# Substitutions in a minibinder against a TIGR02301 family protein

The target was a TIGR02301 family protein from Alphaproteobacteria.

Target sequence: MRVHTAAMAVGCLLMAAPAAHAQDAKPYDEQLMRLSEILGAVHYLRELCLANDGQRWRDHMRTLIDAETASAQRKARITRSFNQGYRSYSRTYTTCTPSAQTAIERFMIEAVELTDALVEKAP

Starting binder sequence: QEEAEEIIEELLEELEKILQEMLKQMMEKLKKRRKNKKKGGGKDDEEEHKEVKKLILIVIKYLLKVELPLERQKRKKKKKKKKKKKKKKQ

Modelled complex:
């Protein structure tokens, strides 16, 4: 009897803590942050491979961020994901290898899938 | 064939610029309506923001789906340019 009572009380406390963390989350945040990160990586890798895109990927991401939210804090979070993608791949790829070109293609394919998921889930 | 592909690529880039500018103007309109809505807005503005966000996502998808084949074409063109340079030097 003592063991069953203690287990139930502990379980309730653990469940309450995660709920407070999730209050500001959108159900599509994982996909949105991943898309932002991928566009950042594409921005870097295409620049590395001399595609001459200028700021097109960053500009499109900025337009999406402005449509997503008016909150400066949430805009900064999404922008950080973009910049993290850019910086993460700048440490890995310093020259335009066939591996870098393959990464661009794979990221673009994943980004298409994410945009489809976000169109379906965007409120 | 290659010349037609280059012309198509240029047209797609110009279309991208026009679409991006149009979406930016739509977002500016919605920002002004959101500012006025603080005084007594309705659900119709929220639905309009959702529709504009979907359009922005669709434009991003279109650009990604177009860029893969164009990137391959640019690599092929760069290889041909190298071959022409090598020919001229000989």
């Amino acid at each position: 009897m003592r063991v069953h009572t203690a287990a139930m009380a502990v379980g309730c406390l653990l469940m309450a803590a995660p709920a407070a963390h999730a209050q500001d989350a959108k159900p599509y945040d994982e996909q949105l942050m991943r898309l932002s990160e991928i566009l950042g990586a594409v921005h870097y890798l295409r620049e590395l491979c001399l595609a001459n895109d200028g700021q097109r990927w960053r500009d499109h991401m900025r337009t999406l961020i402005d449509a997503e939210t008016a909150s400066a804090q949430r805009k900064a979070r999404i922008t950080r994901s973009f910049n993290q993608g850019y910086r993460s791949y700048s440490r890995t790829y310093t020259t335009c290898t066939p591996s870098a070109q393959t990464a661009i293609e794979r990221f673009m394919i994943e980004a298409v899938e994410l945009t489809d998921a976000l169109v379906e889930k965007a409120p | 064939q290659e010349e037609a592909e280059e012309i198509i690529e240029e047209l797609l880039e110009e279309l991208e610029k026009i679409l991006q500018e149009m979406l930016k103007q739509m977002m500016e309109k919605l920002k002004k309506r959101r500012k006025n809505k603080k005084k007594g807005g309705g659900k119709d503005d929220e639905e309009e923001h959702k529709e504009v966000k979907k359009l922005i996502l669709i434009v991003i998808k279109y650009l990604l789906k177009v860029e893969l084949p164009l990137e391959r074409q640019k690599r092929k063109k760069k290889k041909k340019k190298k071959k022409k340079k090598k020919k001229k030097k000989q």

All structures and binding outcomes here were computed predictions, not laboratory measurements.

## Round 1: K24→F/K31→P

Both substitutions fell in binder helix 1, where K24 had no stable target contact and K31 formed a salt bridge with target D66. Predicted binding was essentially unchanged, so the starting design remained the parent. Neither new residue engaged the target, but binder R33 gained hydrogen bonds to the target backbone at A67 and E68, possibly offsetting the lost bridge.

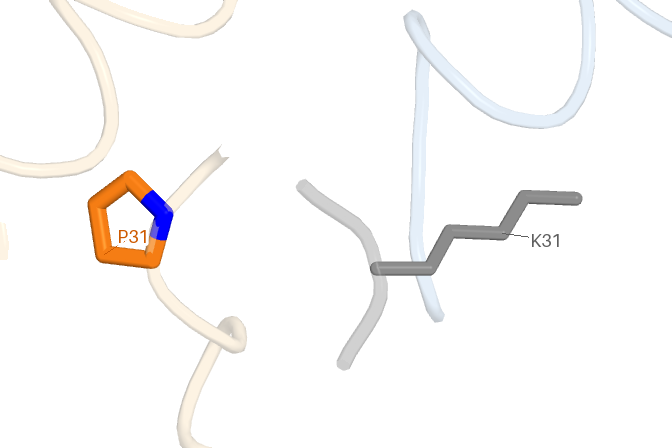
K31→P, with the old binder laid onto the new pose, the old side chain gray and the new orange; target residues, blue elsewhere, were too distant to draw. Each close-up shows one of several predicted models, with close polar atoms joined by dashes; only those that persist from model to model count as bonds in the text.

## Round 2: I60→Q/K61→V

In binder helix 2, I60 lay against target H60 and L64, while K61 touched target V112 and T115 and paired with D116. The calculation strongly disfavored the variant, and it was dropped. It could not be placed reliably, so contacts offered no explanation; putting an amide against a leucine and removing a charge pair were both plausible costs.

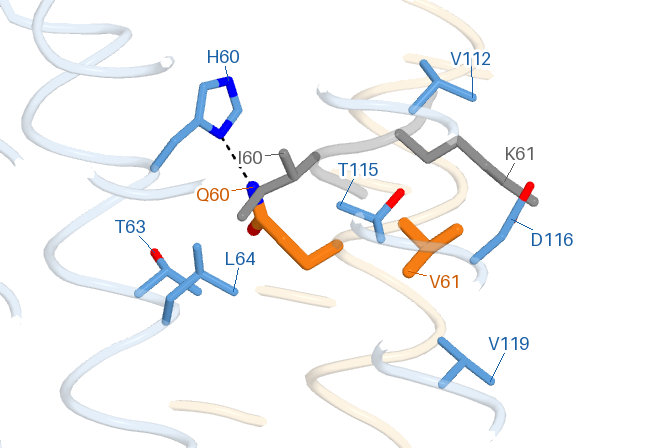
I60→Q/K61→V with target H60, T63, L64, V112, T115, D116 and V119.

## Round 3: K65→H/E71→P

Further along helix 2, binder K65 rested on target V112, and E71 formed a salt bridge with target R46. The pair was predicted to weaken binding and was not kept. No dependable pose emerged. Proline lacks the backbone NH that a helix uses for hydrogen bonding and may have distorted this one, though neither substitution was tested alone.

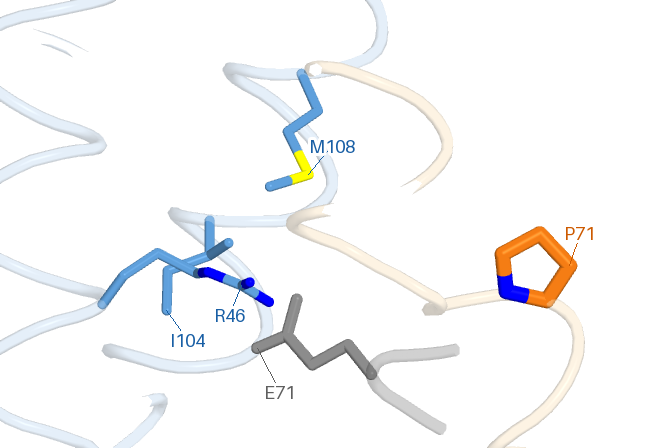
E71→P, laid onto the parent's pose, with target R46, I104 and M108.

## Round 4: K61→A/E67→N

Binder K61 had paired with target D116, while E67, also in helix 2, bridged target R46 and R56 and touched W57 and M108. With binding predicted to diminish, the parent stayed. A61 only grazed the target, and N67 kept just M108. The loss of three salt bridges across the two positions was the likely cause.

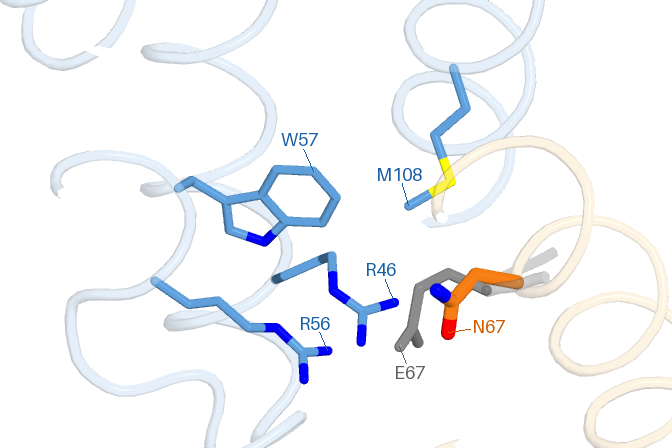
E67→N with target R46, R56, W57 and M108.

## Round 5: R34→E/E67→Q

Binder R34, in helix 1, had touched target A70, and E67 held the two target arginines. The calculation showed no real preference, and the parent was retained. E34 made no lasting contact, but Q67 lay against target R46 and M108 and hydrogen-bonded to R56. Glutamine has the reach of glutamate, which may have let it stand in here without the charge.

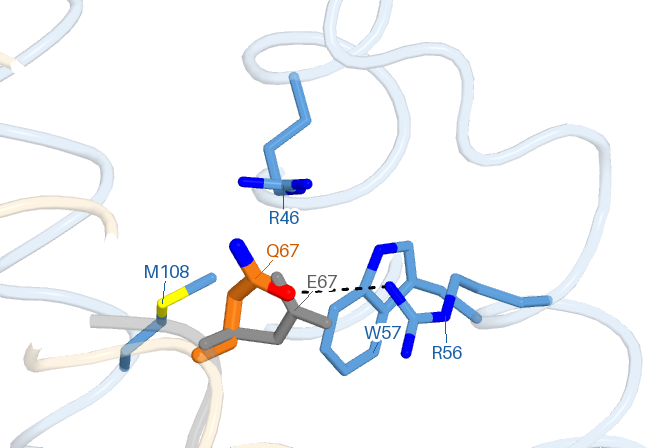
E67→Q with target R46, R56, W57 and M108.

## Round 6: K50→Q/K53→F

Early in helix 2, binder K50 touched target P123, while K53 hydrogen-bonded to target Y28, touched A67 and formed a salt bridge with E68. These substitutions were predicted to strengthen binding, and both entered the parent. Q50 stayed on P123, and F53 settled among target Y28, L64, A67, E68 and A122. Covering this largely nonpolar patch with a ring probably outweighed the lost polar bonds, although Q50 may have contributed.

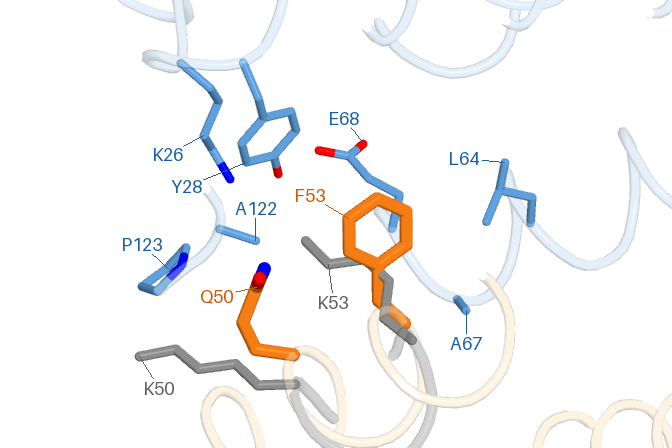
K50→Q/K53→F with target K26, Y28, L64, A67, E68, A122 and P123.

## Round 7: F53→L/E67→Q

Binder F53 had occupied the patch around target Y28, and E67 still bridged target R46 and R56. The variant was disfavored by the calculation and set aside. L53 reached only target A67 and E68, and Q67 touched R46 and M108. Since E67→Q had been tolerated in round 5, the smaller leucine seemed the likelier cause, but this time Q67 also lacked its hydrogen bond to R56.

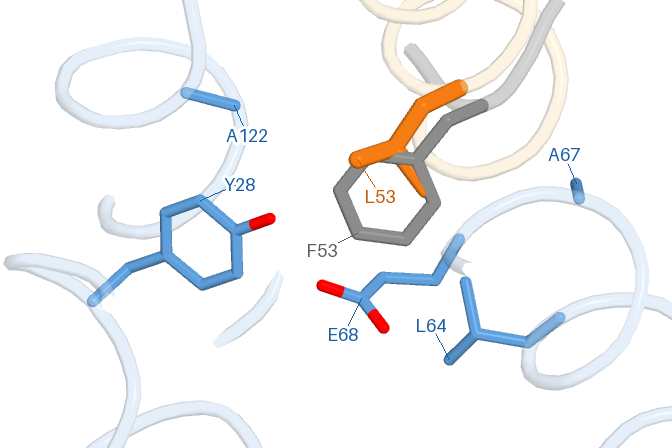
F53→L with target Y28, L64, A67, E68 and A122.

## Round 8: R34→L/H49→L

In this parent, binder R34 hydrogen-bonded to the backbone of target D66, and H49, in helix 2, just brushed target A67. Predicted binding held steady, and neither substitution was adopted. L34 had no stable contact and L49 remained marginal, suggesting that neither leucine found much surface to bury.

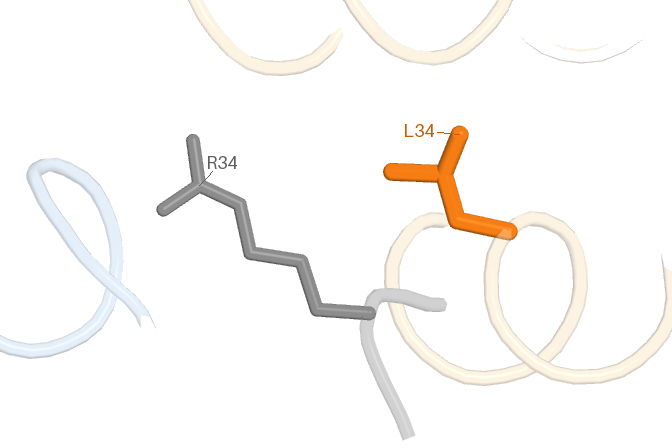
R34→L, with the old binder laid onto the new pose and no target residue near enough to draw.

## Round 9: F53→H/R75→Q

Binder F53 had covered target Y28, L64 and their neighbors; R75, far along helix 2, hydrogen-bonded to target Q101 and paired with E105. Binding was predicted to weaken sharply, so the parent stood. H53 hydrogen-bonded to target E68 but lost Y28, L64 and A122, while Q75 scarcely reached Q101. One new hydrogen bond apparently could not repay losses at both sites.

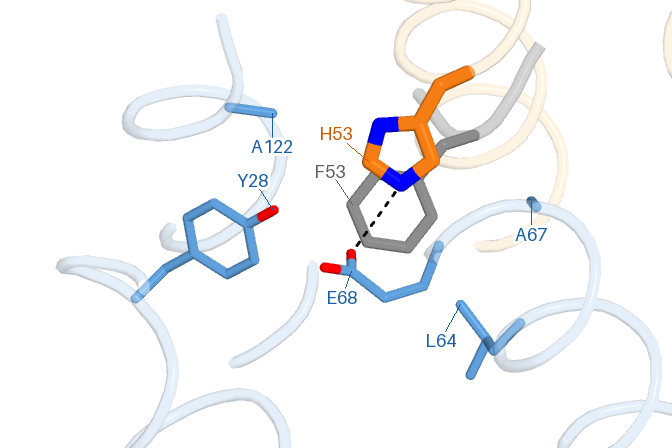
F53→H with target Y28, L64, A67, E68 and A122.

## Round 10: L23→R/E67→A

Binder L23, in helix 1, had leaned on target H60, and E67 on target R46, R56, W57 and M108. The change was predicted to diminish binding and was discarded. R23 hydrogen-bonded to target T63, while the binder's new A67 retained only M108. Like asparagine in round 4, alanine was probably too short to reach the arginines.

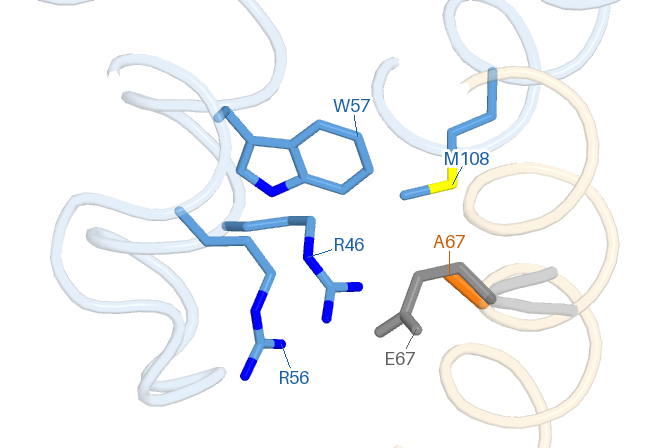
E67→A with target R46, R56, W57 and M108.

## Round 11: Q20→N/L30→F/K74→I

In binder helix 1, Q20 had touched target R56, and L30 target D66 and A67; in helix 2, K74 sat near the like-charged target R46. The calculation favored the trio, which became the parent. All three new residues barely met the target, though binder H49 gained contacts with target E68 and T69. Relief of charge repulsion may have helped, but the contacts did not single out a cause.

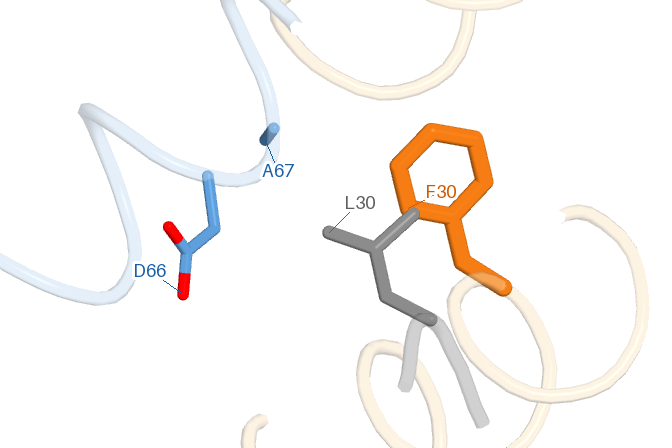
L30→F with target D66 and A67.

## Round 12: M27→E/Q50→F/F53→G

Binder M27, in helix 1, had lain across target T63, D66 and A67. Q50 engaged target Y28 and P123, and F53 target Y28, L64 and E68. The combination was heavily disfavored by the calculation and went no further. E27 held only T63, F50 touched target A122 and P123, and G53 made almost no contact. Removing the ring likely left a gap, and glycine may also have loosened the helix.

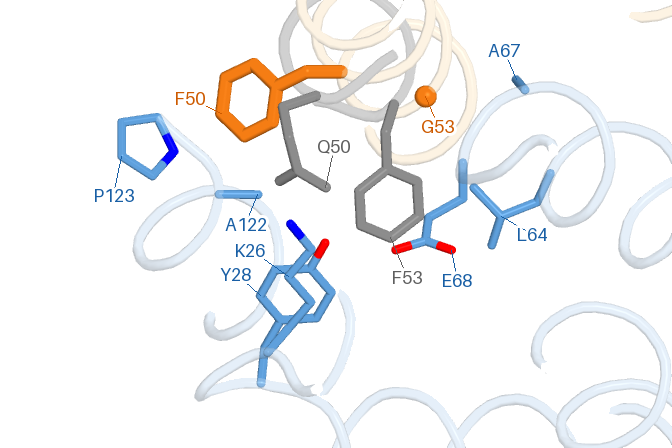
Q50→F/F53→G with target K26, Y28, L64, A67, E68, A122 and P123.

## Round 13: F53→E/K61→L

Binder F53 had sat against target Y28, L64 and E68, while K61 touched target T115 and paired with D116. These substitutions were predicted to weaken binding greatly and were rejected. Without a trustworthy pose, the reasons remained conjecture: E53 would bring a negative charge near target E68, and L61 could not form the salt bridge.

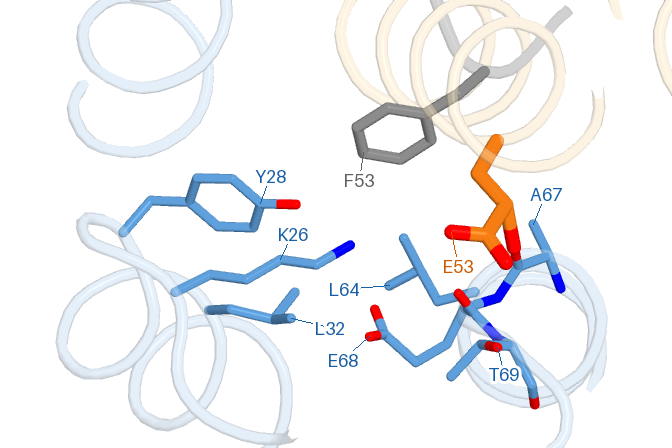
F53→E with target K26, Y28, L32, L64, A67, E68 and T69.

## Round 14: I56→N/E71→R

In helix 2, binder I56 had nestled against target T63, L64 and A67, while E71 paired with target R46 and touched I104 and M108. The calculation disfavored the pair, leaving the parent in place. N56 kept T63 and L64, and R71 had no stable contact. Both an amide on a nonpolar surface and a positive charge near R46 could have been costly.

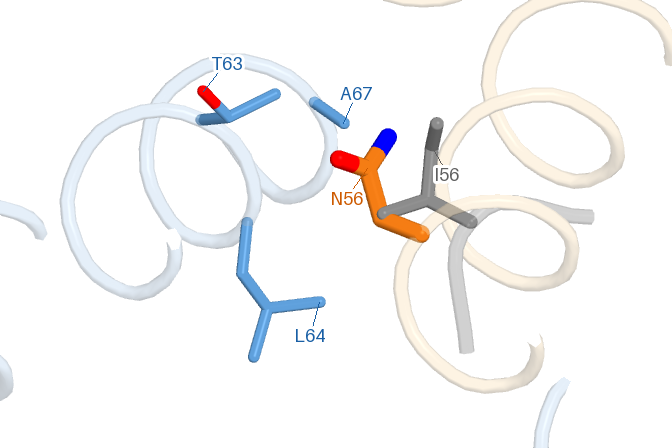
I56→N with target T63, L64 and A67.

## Round 15: I56→V/L68→I

Binder I56 had contacted target T63, L64 and A67, and L68, in the same helix, target E105, M108 and I109. The pair was predicted to boost binding and was carried forward. V56 kept all three partners, and I68 kept M108 and I109. Binder V52 and F53 gained target A67, and I60 gained target H60, hinting that the reshaped hydrophobic face seated more snugly.

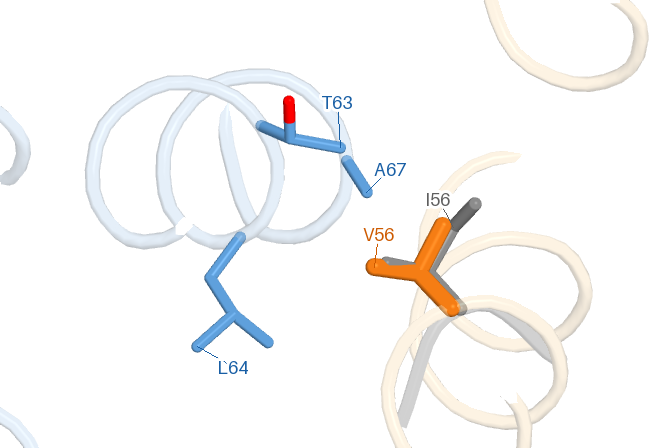
I56→V with target T63, L64 and A67.

## Round 16: M27→F/L63→Q/E67→Q

Binder M27 had spanned target T63, D66 and A67; in helix 2, L63 skimmed target H60, and E67 bridged target R46 and R56. Binding was predicted to diminish steeply, and the parent was kept. F27 lost target A67, Q63 hydrogen-bonded to H60, and Q67 touched only R46 and M108. The missing salt bridges may have mattered, but round 5 argued against blaming E67→Q alone.

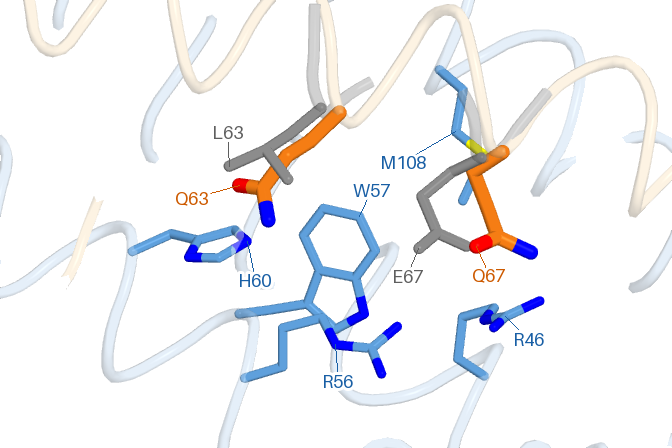
L63→Q/E67→Q with target R46, R56, W57, H60 and M108.

## Round 17: V59→L/L63→Q

In helix 2, binder V59 had no stable target contact, and L63 only a glancing one with target H60. The calculation strongly disfavored this variant, which was dropped. L59 stayed off the target and Q63 again hydrogen-bonded to H60, while binder E46 lost its salt bridge to target K26. The local contacts did not explain so large an effect; disturbed packing within the binder was one possibility.

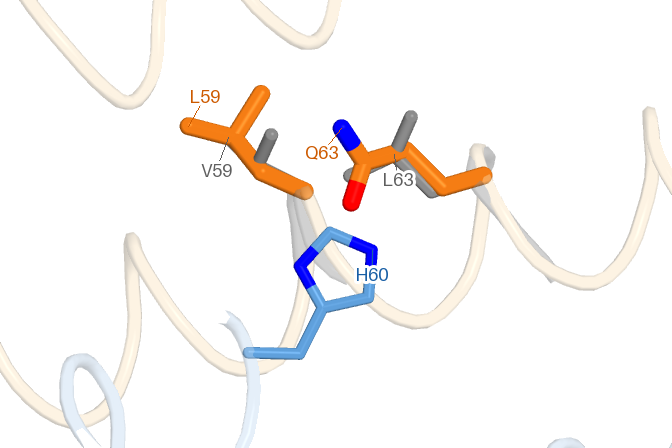
V59→L/L63→Q with target H60.

## The resulting design and what the target wanted

The best design came from round 15 and was strongly favored over the start by the calculation. It carried Q20→N/L30→F/K50→Q/K53→F/I56→V/L68→I/K74→I.

Final binder sequence: QEEAEEIIEELLEELEKILNEMLKQMMEKFKKRRKNKKKGGGKDDEEEHQEVFKLVLIVIKYLLKVEIPLERQIRKKKKKKKKKKKKKKQ

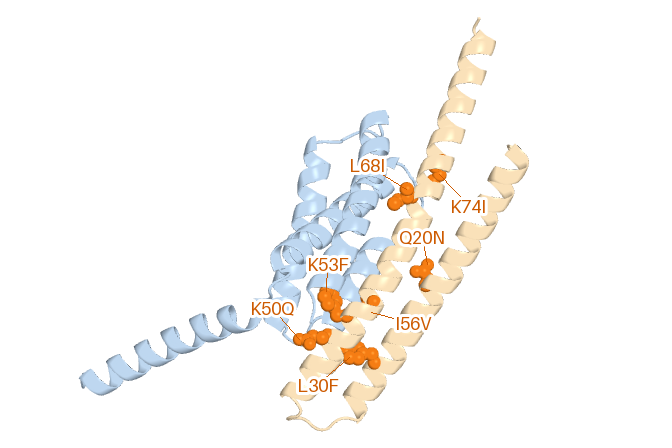
The final complex, with the target pale blue, the binder pale orange and side chains that differed from the start as orange spheres.

Substitutions always came in groups, so preferences at single positions remained inferences. The predictions favored a hydrophobic face on binder helix 2. This meant phenylalanine at 53 against target Y28, L64, A67 and E68, and aliphatic residues at 56, 60 and 68 against target L64, H60, M108 and I109. Binder L57 and L64, never varied, completed that face, reaching target L118 and V119, and W57 and V112, respectively.

Around it, the favored designs kept complementary charges: binder K61 for target D116, E67 for R46 and R56, E71 for R46, and R75 for E105. They also kept leucine at binder 63, and the best had a neutral residue at 74, near target R46. Binder positions 24, 31 and 34 appeared tolerant.

The predictions disfavored variants that replaced binder F53 with leucine, histidine, glycine or glutamate, put amides at 56, 60 or 63, shortened E67, or gave up the charge pairs at 61, 71 or 75. A new hydrogen bond to target H60, T63 or E68 did not rescue such variants.